The target is a phage tail assembly protein from Desulfovibrionaceae.

Target sequence: MAKNKRITTIELSEPITVGDKEVSQLTMRRCLVRDRIEAQRAAGPDATPGEVEVTLFGLLCDIPSEDLLDMPDGDYELLVEAYLFLKASPRQAPRQEGESQS

Starting nanobody, numbered sequentially along the chain: QVQLVESGGGLVQAGDSLRVSCAGSGFPLSSYVIGWFRQAPGKEREFVASILNNAITAYADSVRGRFTISRDNAESMMYLQMNSLKPEDTAVYYCAAGDKRKGGAWLAEEYEYWGQGTQVTVSS

The predicted pose of the binder on its target:
């Protein structure tokens, strides 16, 4: 059984500029503990939680974090939703949701 | 009561496109992650695609770039557009719904509700 990469595709409502390119679609990979550590290091010891978060999302999307700063807030919320979607872990098997549905 | 019904399957030639649909009833679709899975004879059911909303989707590596999942919550319809079909895509395709709050949209056991399946056959 092939194991799929845990990544999501995010369609932005407005394009952003990354380098010389307009980008309307981002991909975000699942966050690992090493990504959290790297985001904190890259953002610096005085970074606010928001600055660390943007830095983390930049890492996960393989995009310079500064290119996310001009994104509409509604599109940034899509990154938050994708992050949470990817972060959710399967509960231990057996999970009761499937067994307890009426 | 939640119900899901797939349609649109059929026999096509390699390289063709086909759209399968899933009609949902008995729930507010917006509360659910929708997934498509497939099962070839003698194989386990495998993940194809899932959609949290039309802006956030996920795909199996084998179909990424060829398949597009979408949903129309107002019409209670979910779609899987399959382009550049290959004989390896031959399978029964199942639509599934799972609670958004549970996550894990890549695994069949994360989905509570399932359709009956629609057969897609791709000849070489």
């Amino acid at each position: 059984m092939a194991k799929n990469k845990r990544i999501t595709t995010i369609e932005l409502s407005e394009p952003i500029t990354v380098g010389d390119k307009e980008v309307s679609q981002l991909t975000m990979r699942r966050c690992l503990v090493r990504d959290r550590i790297e985001a904190q290091r890259a953002a610096g010891p005085d970074a606010t939680p928001g600055e660390v978060e943007v830095t983390l999302f930049g890492l996960l999307c393989d995009i310079p974090s500064e290119d996310l700063l001009d994104m509409p807030d509604g599109d940034y919320e899509l990154l938050v939703e994708a992050y949470l979607f990817l972060k959710a872990s399967p509960r231990q098997a057996p999970r009761q949701e499937g067994e307890s549905q009426s | 009561q939640v119900q899901l019904v797939e349609s649109g399957g059929g026999l096509v030639q390699a390289g063709d496109s086909l759209r399968v649909s899933c009609a949902g009833s008995g729930f507010p679709l917006s509360s659910y992650v929708i997934g498509w899975f497939r099962q070839a004879p003698g194989k386990e059911r495998e993940f194809v695609a899932s959609i949290l909303n039309n802006a956030i989707t996920a795909y199996a590596d084998s179909v990424r770039g060829r398949f597009t999942i979408s949903r129309d919550n107002a019409e209670s319809m979910m779609y899987l557009q399959m382009n550049s079909l290959k004989p390896e895509d031959t399978a029964v395709y199942y639509c599934a719904a799972g609670d958004k709050r549970k996550g894990g949209a890549w695994l069949a056991e994360e989905y509570e509700y399932w359709g009956q399946g629609t057969q897609v056959t791709v000849s070489s």

All structures and binding outcomes here are predictions, with no experimental measurements behind them.

Would a binder with leucine 29 to phenylalanine, tyrosine 59 to lysine and leucine 107 to glutamate be a stronger or a weaker candidate?

Result: Stronger, by prediction, and it becomes the parent sequence. Positions 29 (CDR1) and 59 (CDR2) make no lasting contact before or after. In CDR3, Leu107 grazes target Arg6 and Pro90, whereas Glu107 grazes target Lys3, Asn4 and Arg6. An acid plausibly suits that basic stretch, though no edit is tested alone.

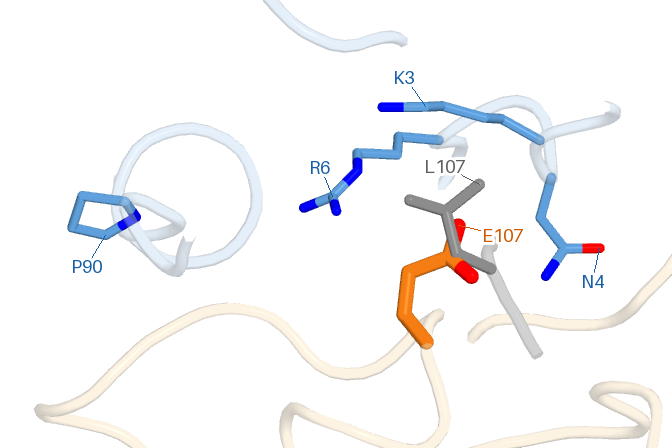
Leucine 107 (old side chain, gray) to glutamate (new, orange), with target Lys3, Asn4, Arg6 and Pro90 in blue. These views use one predicted model apiece and draw its polar contacts as dashes; the description keeps to bonds found in a majority of the models.

True or false: alanine 58 to glycine makes the binder weaker.

Result: True, predicted binding falls sharply, so the parent stays. This CDR2 position only brushes the target either way, but binder Trp106 loses a backbone hydrogen bond to target Asn4, and binder Glu110 a salt bridge to target Arg6. Glycine may loosen CDR2 in this particular sequence.

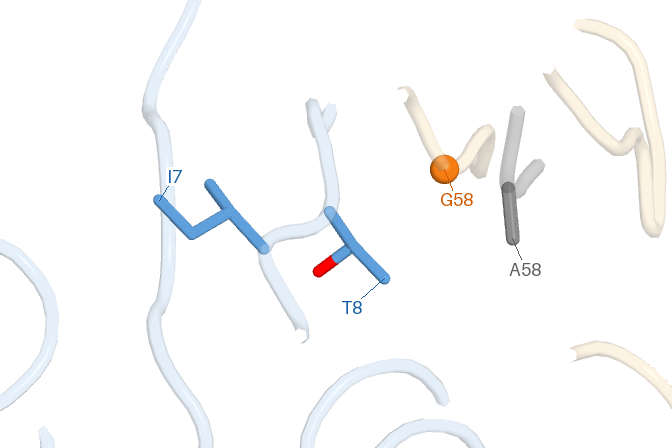
Alanine 58 to glycine, beside target Ile7 and Thr8.

Should isoleucine 51 to proline go into affinity maturation?

Result: Yes; it boosts predicted binding and joins the parent sequence. Neither residue at this CDR2 position holds a contact, but the pose shifts. Binder Lys59 gains a backbone hydrogen bond with target Ile7, and binder Glu46 bonds to target Asn4, while some packing on target Phe85 is lost. Proline probably acts indirectly, by constraining the backbone.

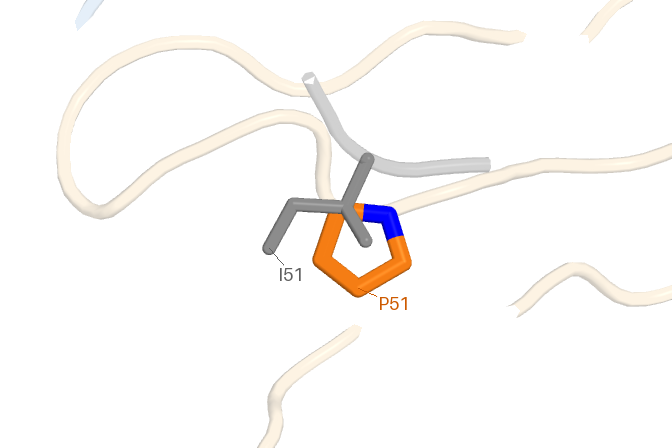
Isoleucine 51 to proline, with no target residue near enough to draw.

Should I prioritize asparagine 53 to serine, alanine 105 to glycine and tryptophan 106 to phenylalanine?

Result: No, set them aside; computed binding falls. Binder Ser53 loses asparagine's hydrogen bond to target Glu81, and Gly105 gives up most of alanine's contact with target Phe85. Phe106 still lies against target Arg6, Phe85 and Leu86. All three side chains shrink, which may leave a looser fit.

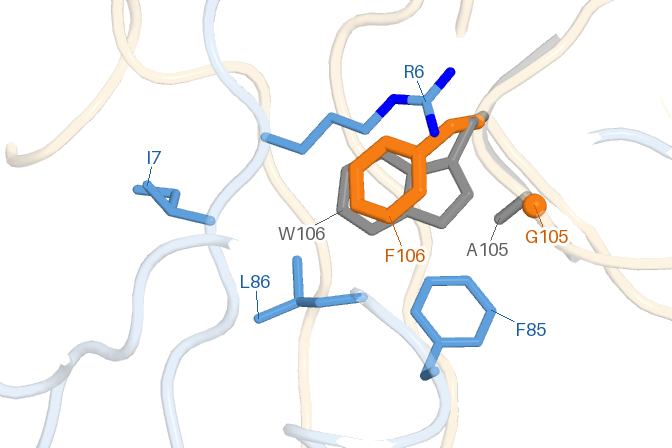
Tryptophan 106 to phenylalanine and alanine 105 to glycine, with target Arg6, Phe85 and Leu86.

Can you tell me whether leucine 52 to tyrosine, asparagine 53 to histidine and glutamate 109 to aspartate damage the interface?

Result: Yes, predicted binding suffers badly, and the edits are dropped. In the parent, Leu52 rests on target Phe85, Asn53 bonds to target Glu81, and Glu109 has no regular partner. The variant cannot be placed reliably, so crowding by the two new rings is only a guess.

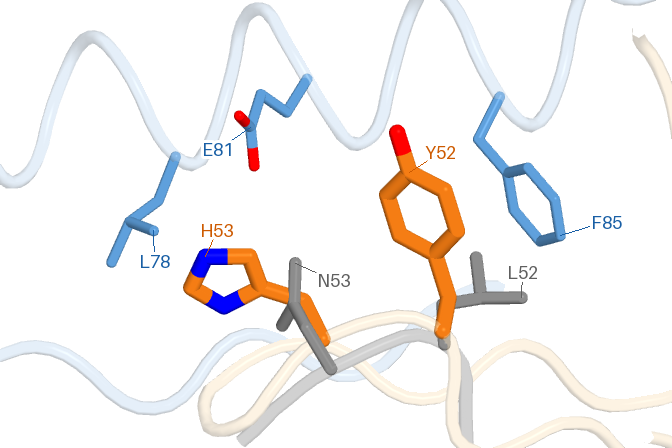
Leucine 52 to tyrosine and asparagine 53 to histidine, with target Leu78, Glu81 and Phe85.

Would alanine 55 to asparagine, isoleucine 56 to arginine and tryptophan 106 to leucine give a stronger or a weaker candidate?

Result: Much weaker, by prediction, so the parent stands. No dependable binding arrangement emerges. The parent's Ala55 touches target Leu78, and its Ile56 nestles among target Thr8, Leu78, Glu81 and Ala82. Long, charged arginine may fit poorly there, although losing the large ring at binder position 106 could also matter.

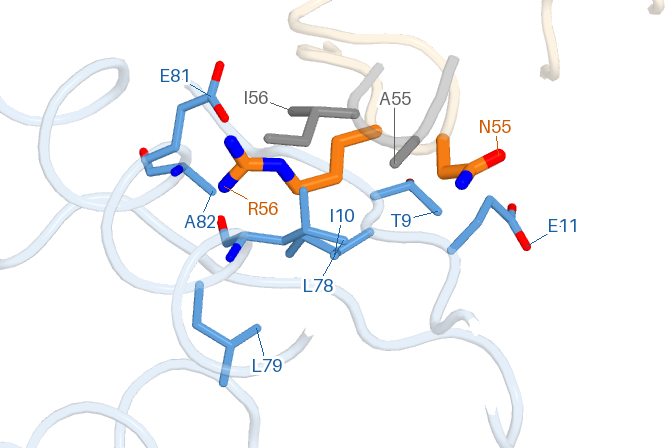
Isoleucine 56 to arginine and alanine 55 to asparagine, overlaid on the parent's pose near target Glu11, Leu78, Glu81 and Ala82.

True or false: alanine 58 to histidine weakens the binder.

Result: True, modelled binding is far weaker, and alanine stays. Where alanine makes only glancing contact, His58 bonds to target Thr8 and presses on target Phe85. However, the pose moves, parting binder Ile56 from target Thr8 and breaking binder Glu107's salt bridge to target Arg6. The added bulk seems to displace more useful contacts than it makes.

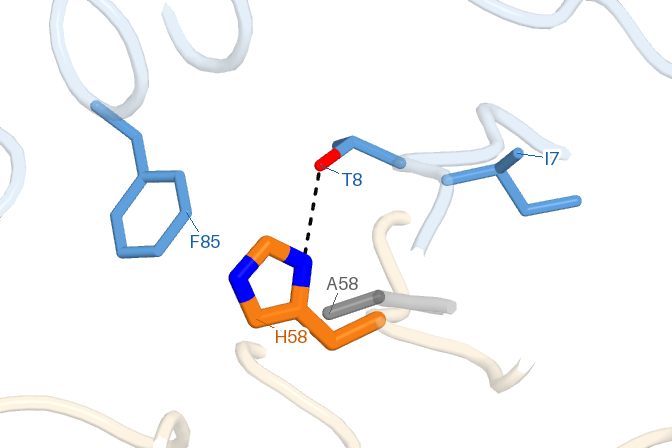
Alanine 58 to histidine, with target Ile7, Thr8 and Phe85.

Should alanine 55 to leucine, tryptophan 106 to aspartate and glutamate 107 to tyrosine go into affinity maturation?

Result: No; they severely undermine predicted binding. Binder Leu55 keeps the backbone bond with target Glu11 and adds packing there. Asp106 pairs with target Arg6 but loses target Leu86, while Tyr107 trades its position's salt bridge for contact with target Pro90. Relocating the acid apparently cannot make up for tryptophan's broad nonpolar surface.

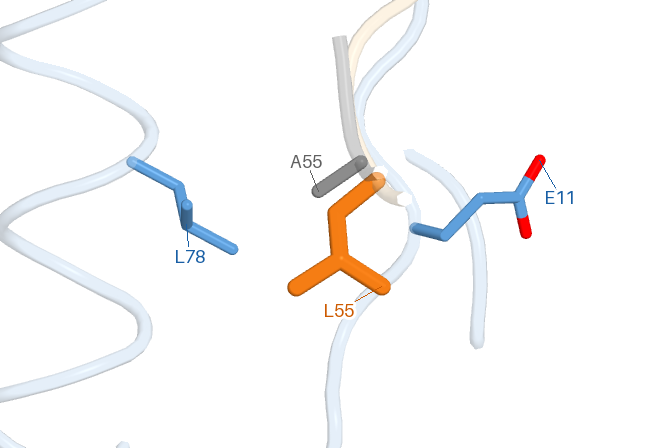
Alanine 55 to leucine, beside target Glu11 and Leu78.

Should I prioritize lysine 59 to tyrosine with lysine 102 to arginine?

Result: No particular reason; expected binding is about the same, and the parent remains. Like lysine, binder Tyr59 lies against target Ile7 and Thr9 and keeps the backbone bond with Ile7. In CDR3, Lys102 skims target Arg91, while Arg102 sits near target Arg95, so neither finds a complementary charge.

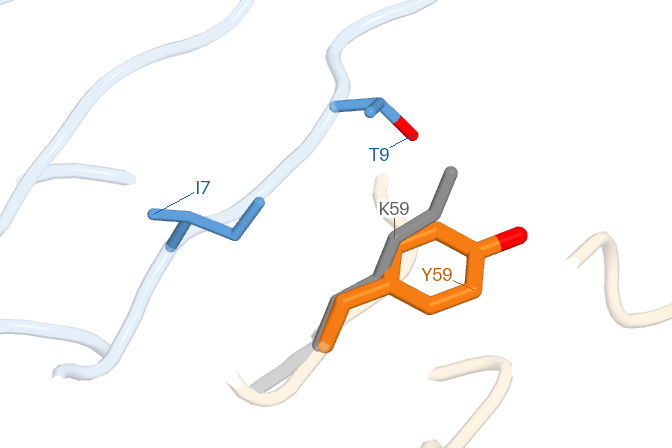
Lysine 59 to tyrosine, beside target Ile7 and Thr9.

Can you tell me whether asparagine 53 to lysine and isoleucine 56 to asparagine harm the interface?

Result: Yes, computed binding suffers greatly, and neither is kept. The variant has no trustworthy placement. Polar asparagine is probably a poor substitute for binder Ile56 against target Leu78 and Ala82. Lysine could in principle pair with target Glu81, binder Asn53's partner, but nothing shows that it does.

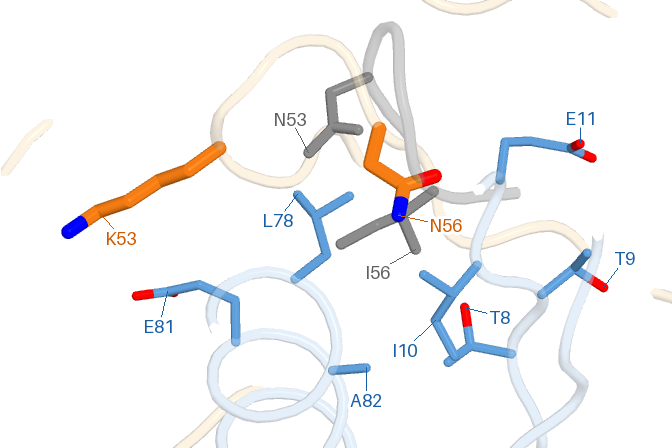
Isoleucine 56 to asparagine and asparagine 53 to lysine, with target Thr8, Leu78, Glu81 and Ala82.

Would alanine 55 to serine, lysine 59 to tyrosine and tryptophan 106 to leucine make a stronger or a weaker binder?

Result: Weaker, as modelled, leaving the parent unchanged. Binder Ser55 and Tyr59 preserve their predecessors' contacts. Leu106 still meets target Arg6 and Phe85 but no longer reaches Leu86, making the loss of tryptophan the likeliest cause in this round.

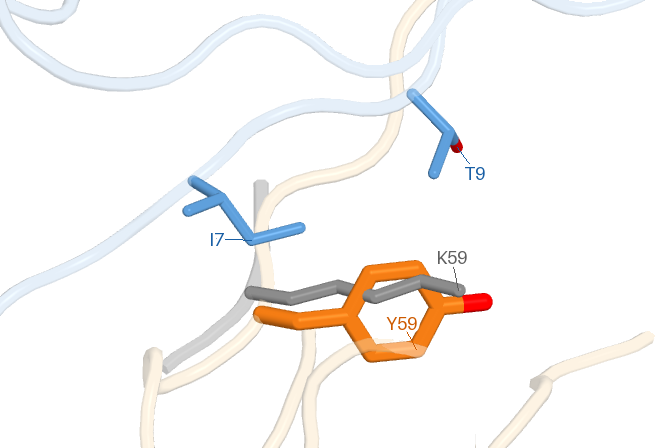
Lysine 59 to tyrosine, with target Ile7 and Thr9.

True or false: alanine 58 to glycine with lysine 59 to tyrosine makes the binder weaker.

Result: False, it is predicted to be stronger, and both edits enter the parent sequence. Tyr59 keeps lysine's contacts. Gly58 no longer brushes target Phe85, which binder Ile56 now reaches, perhaps because removing a methyl group makes room. Glycine fared very badly in the second round, without binder Pro51 or Tyr59, so its value appears to depend on its surroundings.

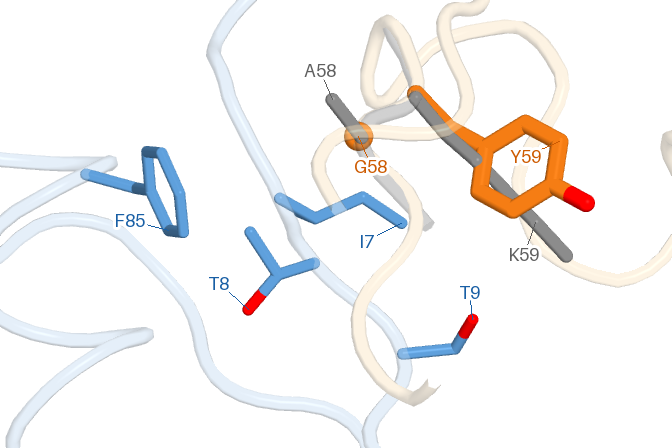
Lysine 59 to tyrosine and alanine 58 to glycine, with target Ile7, Thr8, Thr9 and Phe85.

Should tryptophan 106 to tyrosine and glutamate 110 to leucine go into affinity maturation?

Result: No; they lower predicted binding. Binder Tyr106 gains hydrogen bonds to target Thr8 and the Ile7 backbone, but lacks tryptophan's packing on Thr8 and its bond to the target Phe85 backbone. Leu110 settles more firmly on target Pro90, while binder Ile56 loses target Ile10. The new contacts seem not to compensate for the lost fit.

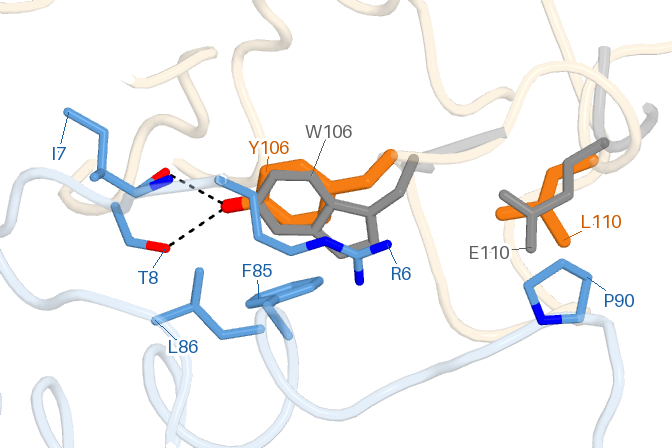
Tryptophan 106 to tyrosine and glutamate 110 to leucine, with target Ile7, Thr8, Phe85 and Pro90.

Should I prioritize tyrosine 59 to valine with glutamate 107 to leucine?

Result: No, pass them over; expected binding falls. Binder Val59 keeps the backbone bond with target Ile7 but loses target Thr9. Leu107 still touches target Pro90 but cannot form glutamate's salt bridge with target Arg6. Binder Trp106 also loses its packing against target Phe85, and any of these losses could contribute.

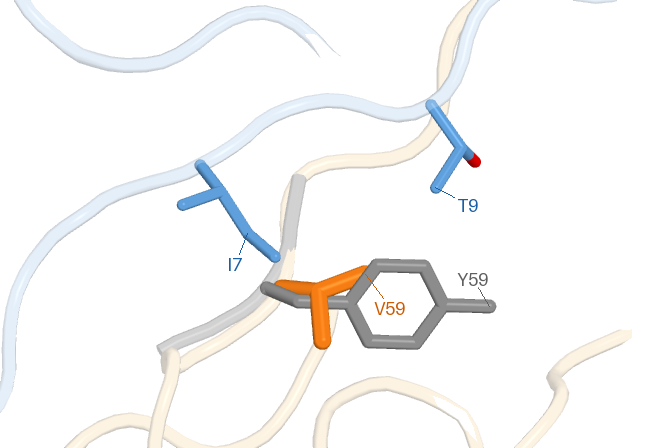
Tyrosine 59 to valine, beside target Ile7 and Thr9.

Can you tell me whether isoleucine 56 to phenylalanine and glutamate 107 to tryptophan damage the interface?

Result: Yes, modelled binding suffers heavily, so the parent is retained. The variant's position on the target is uncertain. Phenylalanine may be too bulky for the space Ile56 fills between the target's strand and helix, and tryptophan removes the charge that pairs with target Arg6.

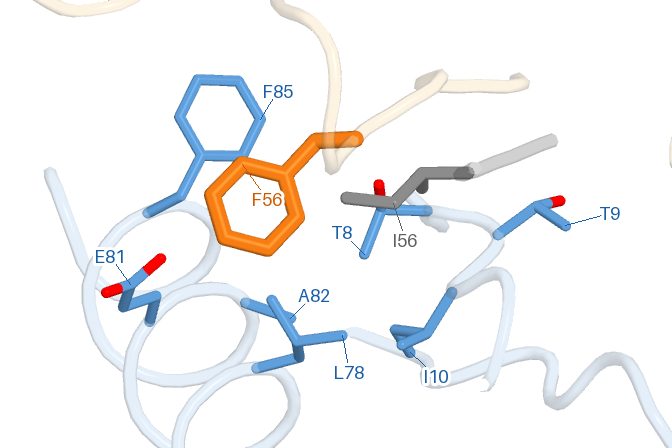
Isoleucine 56 to phenylalanine, with target Thr8, Ile10, Leu78, Ala82 and Phe85.

Would leucine 52 to methionine, glycine 58 to threonine and glutamate 110 to lysine give a stronger or a weaker candidate?

Result: Far weaker, by prediction, and none is adopted. The parent's Leu52 rests on target Phe85, Gly58 skims target Ile7 and Thr8, and Glu110 grazes target Pro90. Threonine may crowd the target strand, but with no reliable structure, contacts cannot settle the cause.

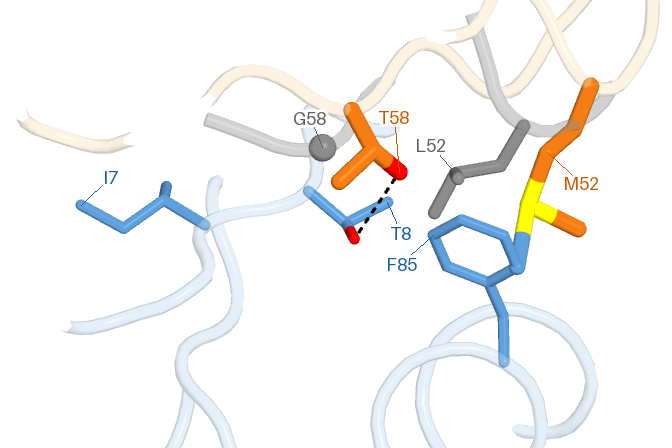
Glycine 58 to threonine and leucine 52 to methionine, with target Ile7, Thr8 and Phe85.

The best design comes from the twelfth round and is predicted to bind far better than the start, with a confidently modelled interface. It carries Phe29, Pro51, Gly58 and Glu107, with position 59 back to tyrosine.

Final sequence: QVQLVESGGGLVQAGDSLRVSCAGSGFPFSSYVIGWFRQAPGKEREFVASPLNNAITGYADSVRGRFTISRDNAESMMYLQMNSLKPEDTAVYYCAAGDKRKGGAWEAEEYEYWGQGTQVTVSS

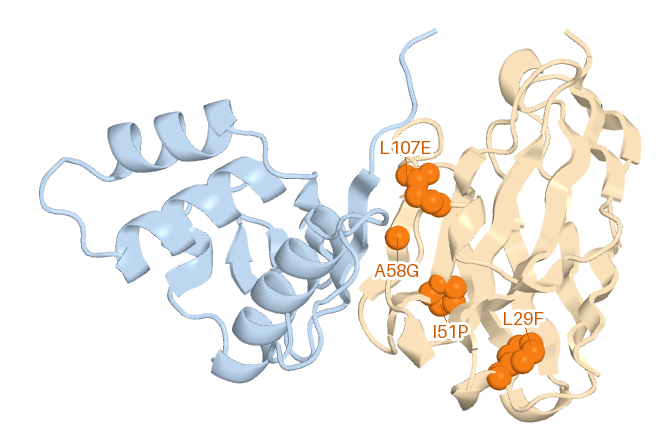
The final complex, with the target pale blue, the binder pale orange and side chains that differ from the start as orange spheres.

What does this target want from a binder?

The predictions favor a CDR2 that runs along the target's strand, with binder positions 55, 57 and 59 making backbone hydrogen bonds to target Glu11, Thr9 and Ile7. Position 59 seems best with a side chain long enough to reach Thr9, such as tyrosine or lysine. Against the target's helix, they favor medium-sized hydrophobic residues, binder Ile56 and Leu52, plus Asn53 bonding to target Glu81. In CDR3, they favor tryptophan at 106, spanning target Arg6, Thr8, Phe85 and Leu86, and an acid at 107 for Arg6.

They disfavor bulk at binder position 58, where glycine is favored only alongside Pro51 and Tyr59. Every variant that replaces binder Leu52, Asn53, Ile56, Trp106 or Glu107 is predicted to bind worse, so those residues are best preserved, although each was changed only together with other edits.